# Fitting a nanobody to a TIGR04076 family protein

A binder at this site has to handle different kinds of chemistry side by side. Hydrophobic side chains project from short stretches of helix, a neighbouring strand offers backbone groups for hydrogen bonding, and charged residues lie among them. The problem is to cover the oily parts without stranding a polar group away from water or a partner.

The target is a TIGR04076 family protein from the Terrabacteria group, possibly a single domain of it: MSDRSANDETELYDLRIVVDRIEGRSVCGLAVGDYFEVTESSRLRMPEGKHFCMYALAAVLPLLPAKQRRLPAGDWLEIDTEVACPDPEERLIMRIERRGMSTMRTSDLT

The starting binder is a 126-residue nanobody: EVQLQASGGGLVQAGGSLRLSCAASGRIFDDDVMAWFRQAPGKEREFVTAIPWFINLLSYTDSVKGRFTISRDNAKNTVYLEMNSLKPEDTAVYYCATRRGWIGLSPSGEEDYDYWGQGTQVTVSS

Computed backbone of the complex, before any changes:
């Protein structure tokens, strides 16, 4: 029979954004391995008692909606995971990890 | 039209470091991509790394990950390649290149790059 689930549902990755390496000097207290997550489409989650740098967040944030979705195999956003913080002295590199898939109703996304 | 000037090459011992620069002149658009390619003697030119001009997404070929870092200084219209832990296999002429657009496109397609610099020689001695 016809499969209607693909038309009514959206599959999204949960993401973890992890400091992969710092090649300069951290100026906002991040260390390699510090992270935040995006789950359930839009929920930004932090480990209890931890912080993340506002400027590092701003650099990665525009890419996250695309990384939550499957993309064509040749798309730059599908094949690459690293994003640089714009602070030139820190030279902080983040990695965007896909952590698992969630299926959500398309009408529940904004 | 864009003109690119690569510089910073030289002779270095294995394990050493170099920093290459690629200065761009002419019109730069927000969705432009800057990339480094290299060509070793007797081999085809290969993709090394790329960065879009105004988004900090990075791409590296596997053999340089963790050793090379691409960065840019938009105020100077310049892209840099920091090369650390250099190996004799990194010996090549390094070319910077630019193209229009990155969304929906692979960073590594040499034929998509419209403007090329002259190249700068990197030689890594054992």
């Amino acid at each position: 029979m016809s499969d209607r689930s693909a038309n009514d549902e959206t599959e999204l990755y949960d993401l973890r954004i992890v400091v992969d390496r710092i090649e300069g000097r951290s100026v906002c207290g991040l260390a390699v391995g510090d992270y935040f997550e995006v789950t359930e489409s839009s929920r930004l989650r932090m480990p209890e008692g931890k912080h993340f740098c506002m400027y590092a967040l701003a650099a990665v944030l525009p890419l996250l909606p695309a990384k939550q979705r499957r993309l064509p195999a040749g798309d730059w956003l599908e094949i690459d995971t690293e994003v640089a913080c714009p602070d030139p002295e820190e030279r902080l590199i983040m990695r965007i990890e896909r952590r698992g898939m969630s299926t959500m109703r398309t009408s529940d996304l904004t | 039209e864009v003109q690119l000037q690569a510089s910073g090459g030289g002779l270095v011992q294995a394990g050493g470091s170099l920093r290459l620069s690629c200065a761009a002149s002419g019109r730069i658009f927000d969705d432009d991509v800057m990339a480094w390619f290299r060509q070793a003697p007797g081999k085809e030119r290969e993709f090394v790394t790329a960065i879009p001009w105004f988004i900090n997404l990075l791409s590296y070929t596997d053999s340089v990950k963790g050793r090379f870092t691409i960065s840019r200084d938009n105020a100077k219209n310049t892209v840099y390649l920091e090369m650390n832990s250099l190996k004799p296999e990194d010996t090549a002429v390094y070319y910077c290149a630019t193209r229009r657009g990155w969304i929906g496109l692979s960073p590594s397609g040499e034929e998509d790059y419209d403007y090329w610099g002259q190249g700068t020689q990197v030689t890594v001695s054992s």

Residues are numbered sequentially along each chain, not by an antibody scheme. All structures and outcomes here are computed predictions, untested by experiment.

At the start, the binder's CDR2 loop runs along target residues E82 to A84 and reaches L63, while all three CDRs gather around target W76. Each mutant is built on the running best and compared with it. Changes always refer to the binder.

## CDR2 and CDR3 around the target's tryptophan

What does S59I do in CDR2? It is predicted to be severely damaging. Binder S59 rests against target W76 and donates or accepts a hydrogen bond at target D80, whereas the mutant has no reliable modelled placement. Isoleucine has no hydroxyl and is bulkier, so it probably both forfeits the bond and crowds an acidic group.

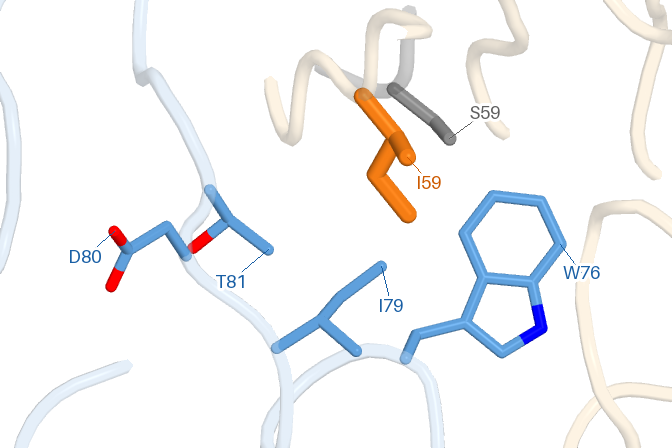
S59I near target W76 and D80, with the old side chain in gray, the new one in orange and target residues in blue. Here and below, any dashes link polar atoms that lie close in one sampled model; only those that persist from model to model count as bonds in the text.

How does I103P fare in CDR3? The modelled interface deteriorates sharply. Binder I103 has no consistent contact with the target, yet with proline the complex cannot be placed with confidence. Contacts do not explain this, though proline restricts the backbone and may alter the shape of the loop.

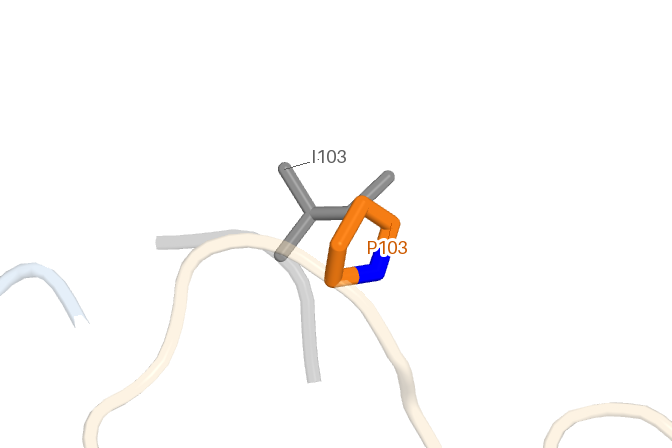
I103P, with no target residue close enough to be drawn.

And L57G, back in CDR2? This change is predicted to be highly damaging. Binder L57 nestles against target L63, W76 and L77, and the glycine mutant finds no dependable pose. Removing the side chain likely leaves a hollow among those hydrophobic residues and loosens the loop.

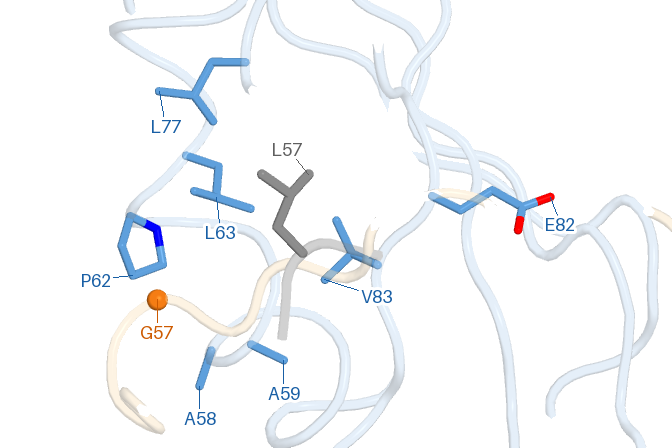
L57G laid onto the earlier design's pose, near target L63, L77 and V83.

What happens with V33A in CDR1 and R99M in CDR3 together? The modelled interface improves, and this mutant becomes the running best. Binder A33 lies against target W76 as the valine did, and M99, like the arginine, only grazes it. Binder L57 trades contact with target L77 for D80, binder L58 leaves target V83, and framework T69 loses its hydrogen bond to target E23.

Less bulk and one less charge beside the tryptophan may let it settle more comfortably, but neither change can be credited alone.

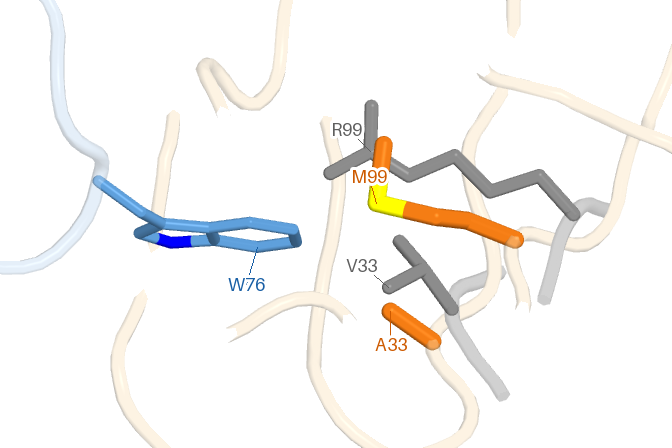
V33A and R99M beside target W76.

## CDR2's hydrophobic edge and the length of CDR3

What comes of I55E in CDR2? It is predicted to be strongly damaging. In the running best, binder I55 covers target P62 and L63, while the mutant has no trustworthy pose. Those nonpolar side chains offer a carboxylate nothing in exchange for the water it would have to shed, which plausibly accounts for the loss.

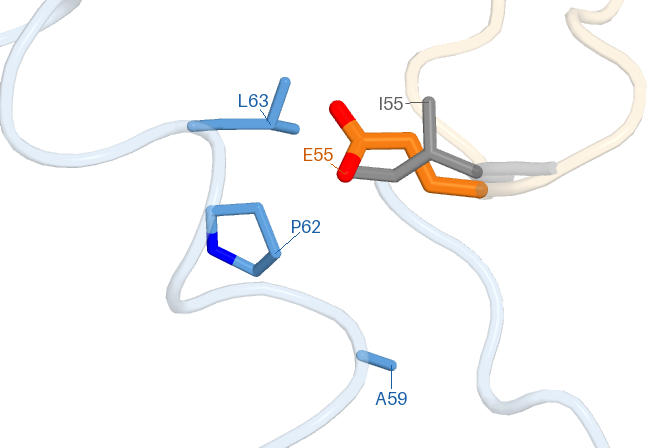
I55E laid onto the earlier design's pose, near target A59, P62 and L63.

How do L105Y and Y113K behave as a pair in CDR3? The modelled interface deteriorates badly. Binder L105 makes a main-chain hydrogen bond with target W76, and binder Y113 just brushes that residue. With both replaced, the docking becomes uncertain. Tyrosine could in principle make the same backbone bond, so a disturbed loop shape is a possible cause, though either change could be responsible.

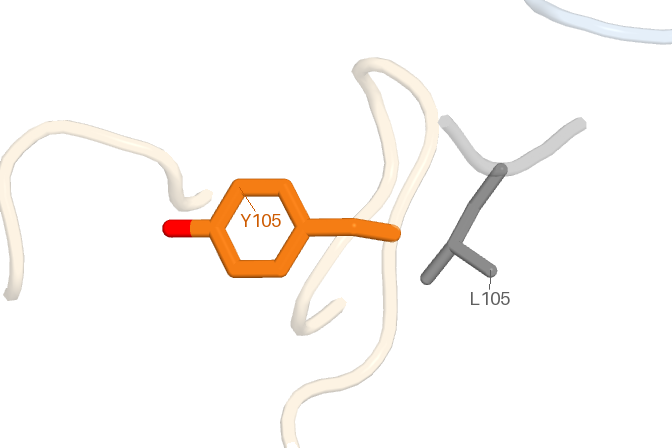
L105Y laid onto the earlier design's pose, with no target residue near enough to show.

What about D112N, also in CDR3? It is predicted to be advantageous and joins V33A and R99M in the running best. Neither the aspartate nor the asparagine touches the target consistently, so contacts give no explanation. Removing a negative charge might ease the approach to an acidic patch, or shift the loop's preferred shape.

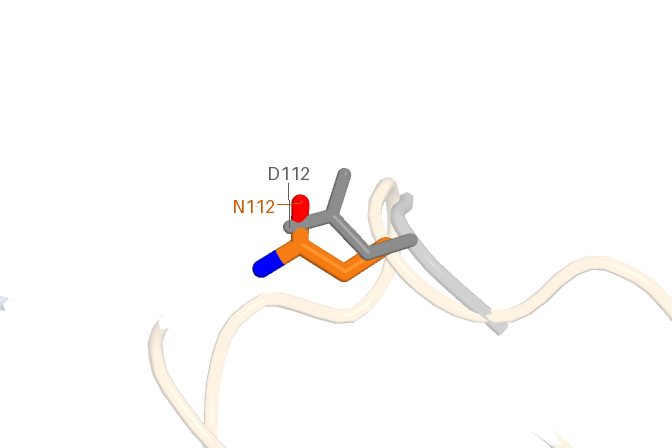
D112N, with no target residue within drawing range.

What does I103P do on this background? The modelled interface improves, and the proline is carried forward. Binder I103 by now skims target L77, and P103 skims both D75 and L77. Next door, binder G104 gains a backbone hydrogen bond to target D75, suggesting that proline holds the loop in a shape that presents this group.

The same change was severely damaging in the starting design. Its predicted effect therefore depends on some or all of V33A, R99M and D112N, and a substitution rejected once can be worth revisiting.

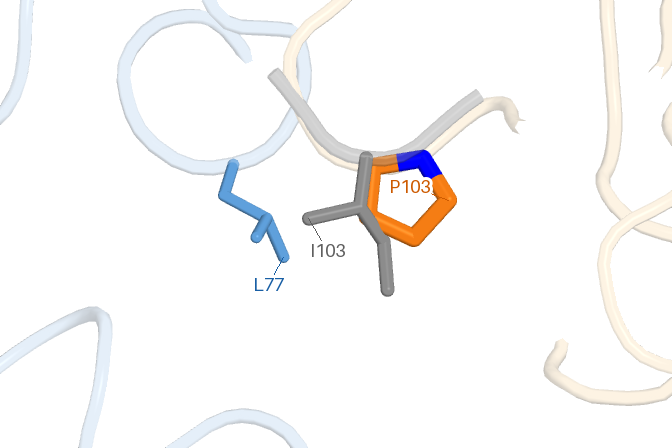
I103P beside target L77.

How does I55A fare in CDR2? It is predicted to be very damaging. Binder I55's contact with target P62 and L63 gives way to a complex with no settled arrangement. Alanine brings no charge, so together with I55E this suggests that the position needs enough nonpolar bulk to reach the target helix.

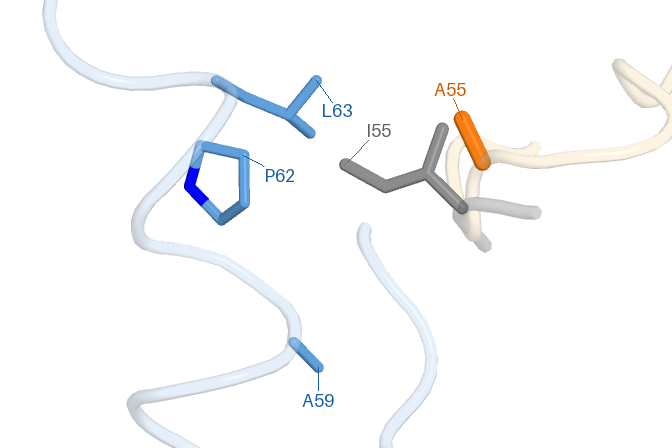
I55A near target A59, P62 and L63.

What follows from combining I51Y in CDR2 with P103I in CDR3? The modelled interface deteriorates steeply. Binder I51 only brushes target W76, binder P103 lightly touches target D75 and L77, and the mutant cannot be docked reliably. Undoing the proline presumably gives up its benefit, but the earlier running best had a defined pose with I103. This mutant differs from that design only by I51Y, which points to the tyrosine, perhaps because it disrupts packing at the base of CDR2.

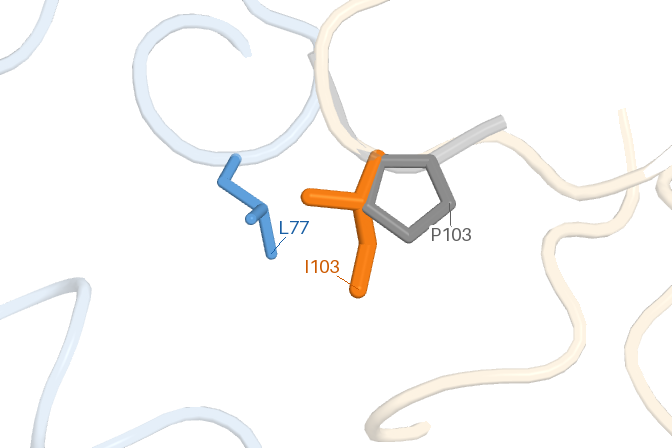
P103I laid onto the earlier design's pose, beside target L77.

## Where CDR2 meets the target's strand

What is the effect of L57N in CDR2 with P107L in CDR3? The pair is predicted to be severely damaging. Binder L57 sits against target L63, W76 and D80, and binder P107 leans on target W76. The mutant yields no credible pose. A polar amide probably suits the leucine's surroundings poorly, and losing proline may relax CDR3, but the two effects cannot be separated.

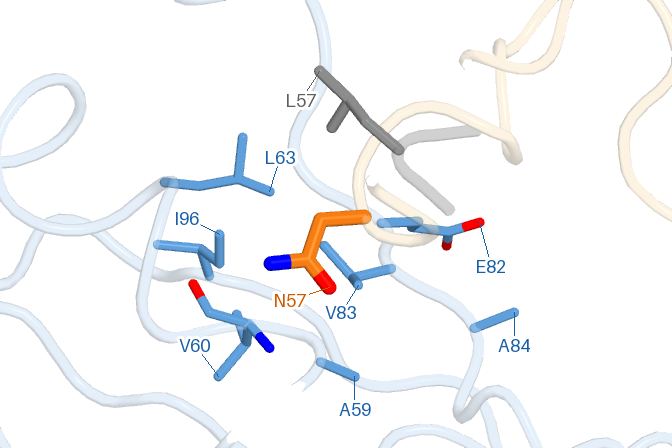
L57N laid onto the earlier design's pose, near target A59, L63 and V83.

And the neighbouring CDR2 changes L57V and L58N? Here the modelled interface deteriorates greatly, leaving the binder's position unresolved. Binder L58 normally pairs its backbone with target E82 and lays its side chain over target E82, A84 and I93. Valine may be too short to replace L57 against target L63 and W76, and asparagine too polar to replace L58. Either could be enough.

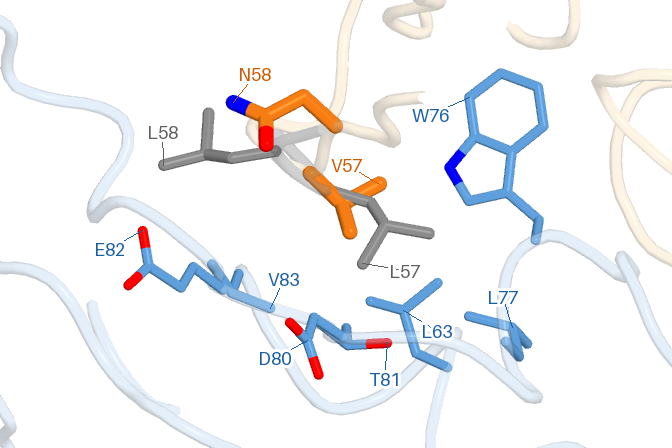
L57V and L58N, with target L63, W76, E82 and V83 among the residues shown.

What does L57R do by itself? It is predicted to be highly damaging, with no convincing complex to replace the leucine's contacts. Target D80 might look like a salt-bridge partner, but binder L57 also lies against target L63 and W76. A long, charged side chain seems to fit that space no better than glycine fills it.

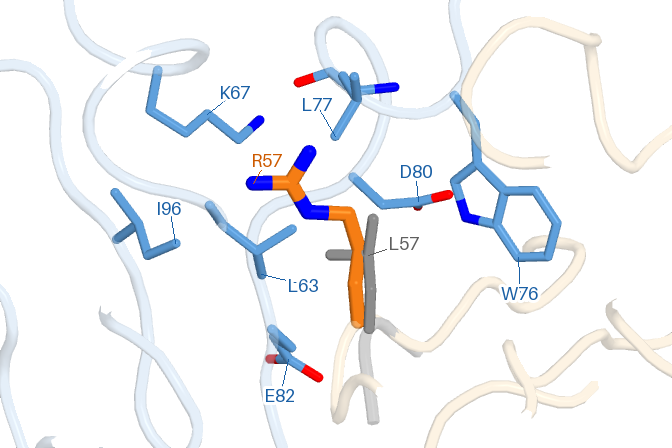
L57R laid onto the earlier design's pose, near target L63, W76 and D80.

How about L58Q alone? The modelled interface deteriorates drastically, and no firm pose remains. Glutamine has the backbone groups needed to pair with target E82, so the difference presumably lies in the side chain. Its amide would be a poor substitute for leucine's hydrocarbon against target A84 and I93.

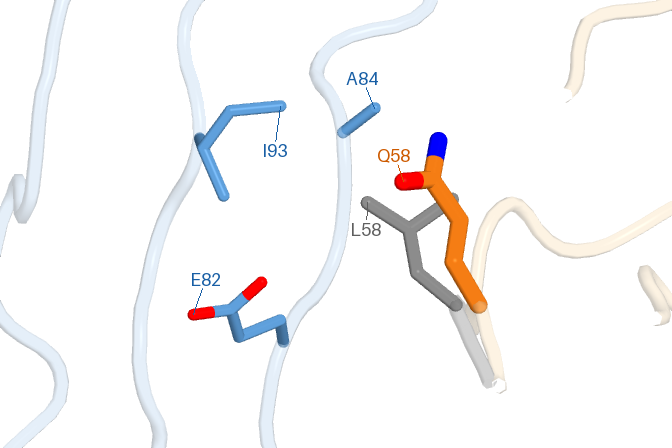
L58Q near target E82, A84 and I93.

What happens when CDR2 takes both A50V and N56W? The combination is predicted to be strongly damaging. Binder A50 sits against target W76, while binder N56 touches target A84 and hydrogen bonds to its backbone through both main chain and side chain. The mutant has no dependable placement. Valine may crowd the target's tryptophan, and W56 cannot reproduce asparagine's compact amide, but neither change is tested alone.

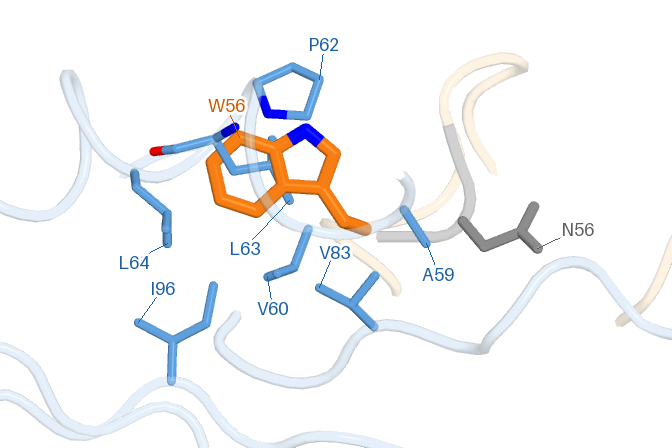
N56W laid onto the earlier design's pose, near target A59, L63 and V83.

What comes of L58K? Its predicted effect is very damaging. Lysine could in principle pair with target E82, yet the mutant has no reliable pose in which to do so. As with glutamine, the likely problem is a polar tip replacing the branched, oily surface that binder L58 presents to target A84 and I93.

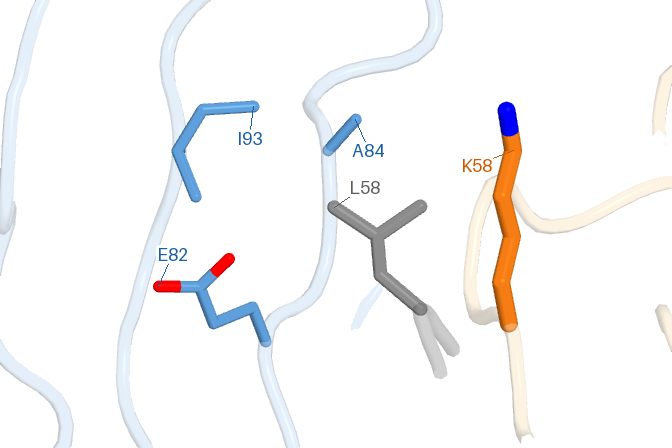
L58K beside target E82, A84 and I93.

## The loops that flank the target's short helix

How does S106N fare in CDR3? The modelled interface deteriorates, though not drastically. Binder N106 keeps the serine's main-chain hydrogen bond with target G74, and framework T69 regains its bond to target E23. The contacts do not account for the decline, and they show that an added hydrogen bond need not mean a better design.

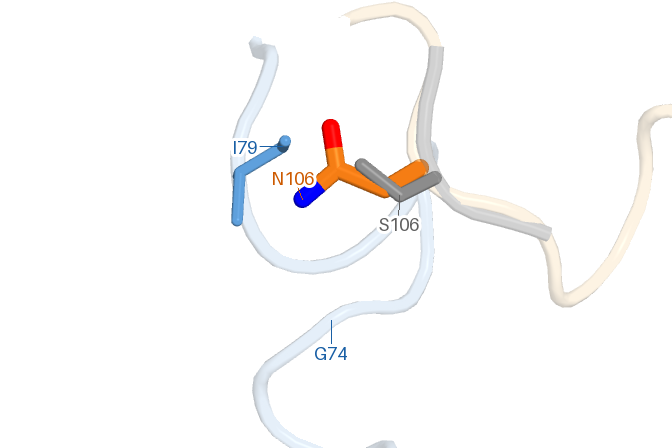
S106N near target G74 and I79.

What do I51F and L57Y do together in CDR2? They are predicted to be severely damaging. Binder I51's glancing touch on target W76 and binder L57's contacts with target L63, W76 and D80 give way to an uncertain docking. Both rings may be too large, which would fit the results for I51Y and L57R, but the blame cannot be divided.

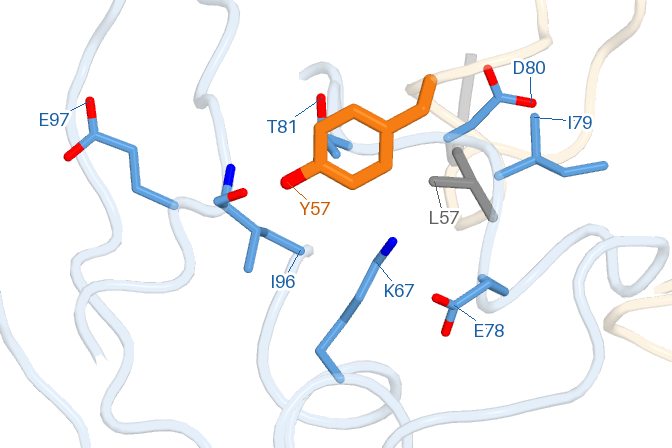
L57Y laid onto the earlier design's pose, near target K67, I79 and D80.

And P103W in CDR3? The modelled interface deteriorates sharply. Binder W103 lies against target L77, which the proline only skimmed, but binder G104 loses its backbone hydrogen bond to target D75. That bond is also absent with isoleucine here, so on this background proline's backbone constraint appears to be worth more than extra hydrophobic contact.

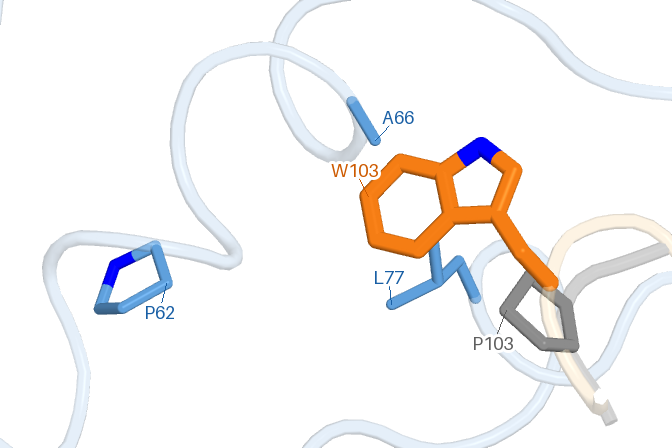
P103W near target P62, A66 and L77.

## What this target wants from a binder

The best design overall carries V33A, R99M, I103P and D112N. It is predicted to be far better than the start, with a confidently modelled interface.

Its sequence is: EVQLQASGGGLVQAGGSLRLSCAASGRIFDDDAMAWFRQAPGKEREFVTAIPWFINLLSYTDSVKGRFTISRDNAKNTVYLEMNSLKPEDTAVYYCATMRGWPGLSPSGEENYDYWGQGTQVTVSS

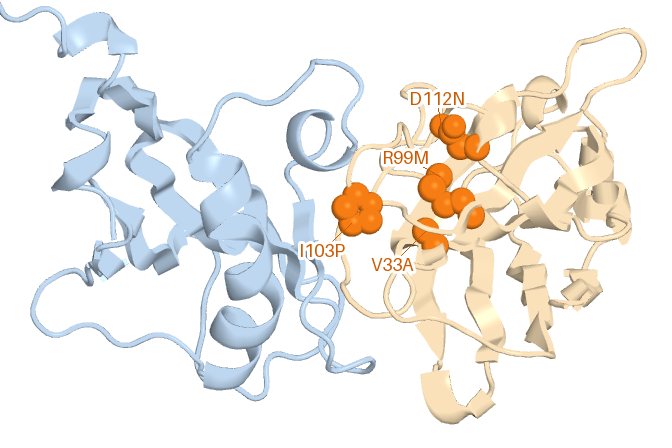
The final complex, with the target in pale blue, the binder in pale orange and side chains that differ from the start as orange spheres.

The predictions favor enclosing target W76 in mostly nonpolar side chains. Binder A33, A50, P52, L57, S59, M99, W102 and P107 all lie against it in the final model, and W102 also covers target L77.

In CDR2, they favor medium-sized aliphatic side chains: I55 on target P62 and L63, L57 between target L63 and W76, and L58 on target A84 and I93. Compact polar residues supply hydrogen bonds, binder N56 to the backbone of target A84 and binder S59 to target D80. In the framework, the binder's own E82 forms a salt bridge with target R91, although no mutant tests it.

In CDR3, they favor a loop whose backbone meets the target, with binder G104, L105 and S106 bonding to target D75, W76 and G74 respectively. Serine is preferred to asparagine at 106, and asparagine to aspartate at 112. Proline is favored at 103, but only with the earlier changes in place.

The predictions argue against charges at binder positions 55, 57 and 58, even with acidic target residues nearby. They also disfavor stripping back the side chain at 55 or 57, an amide at 58, isoleucine at 59, tryptophan at 103 and, less certainly, an aromatic ring at 51.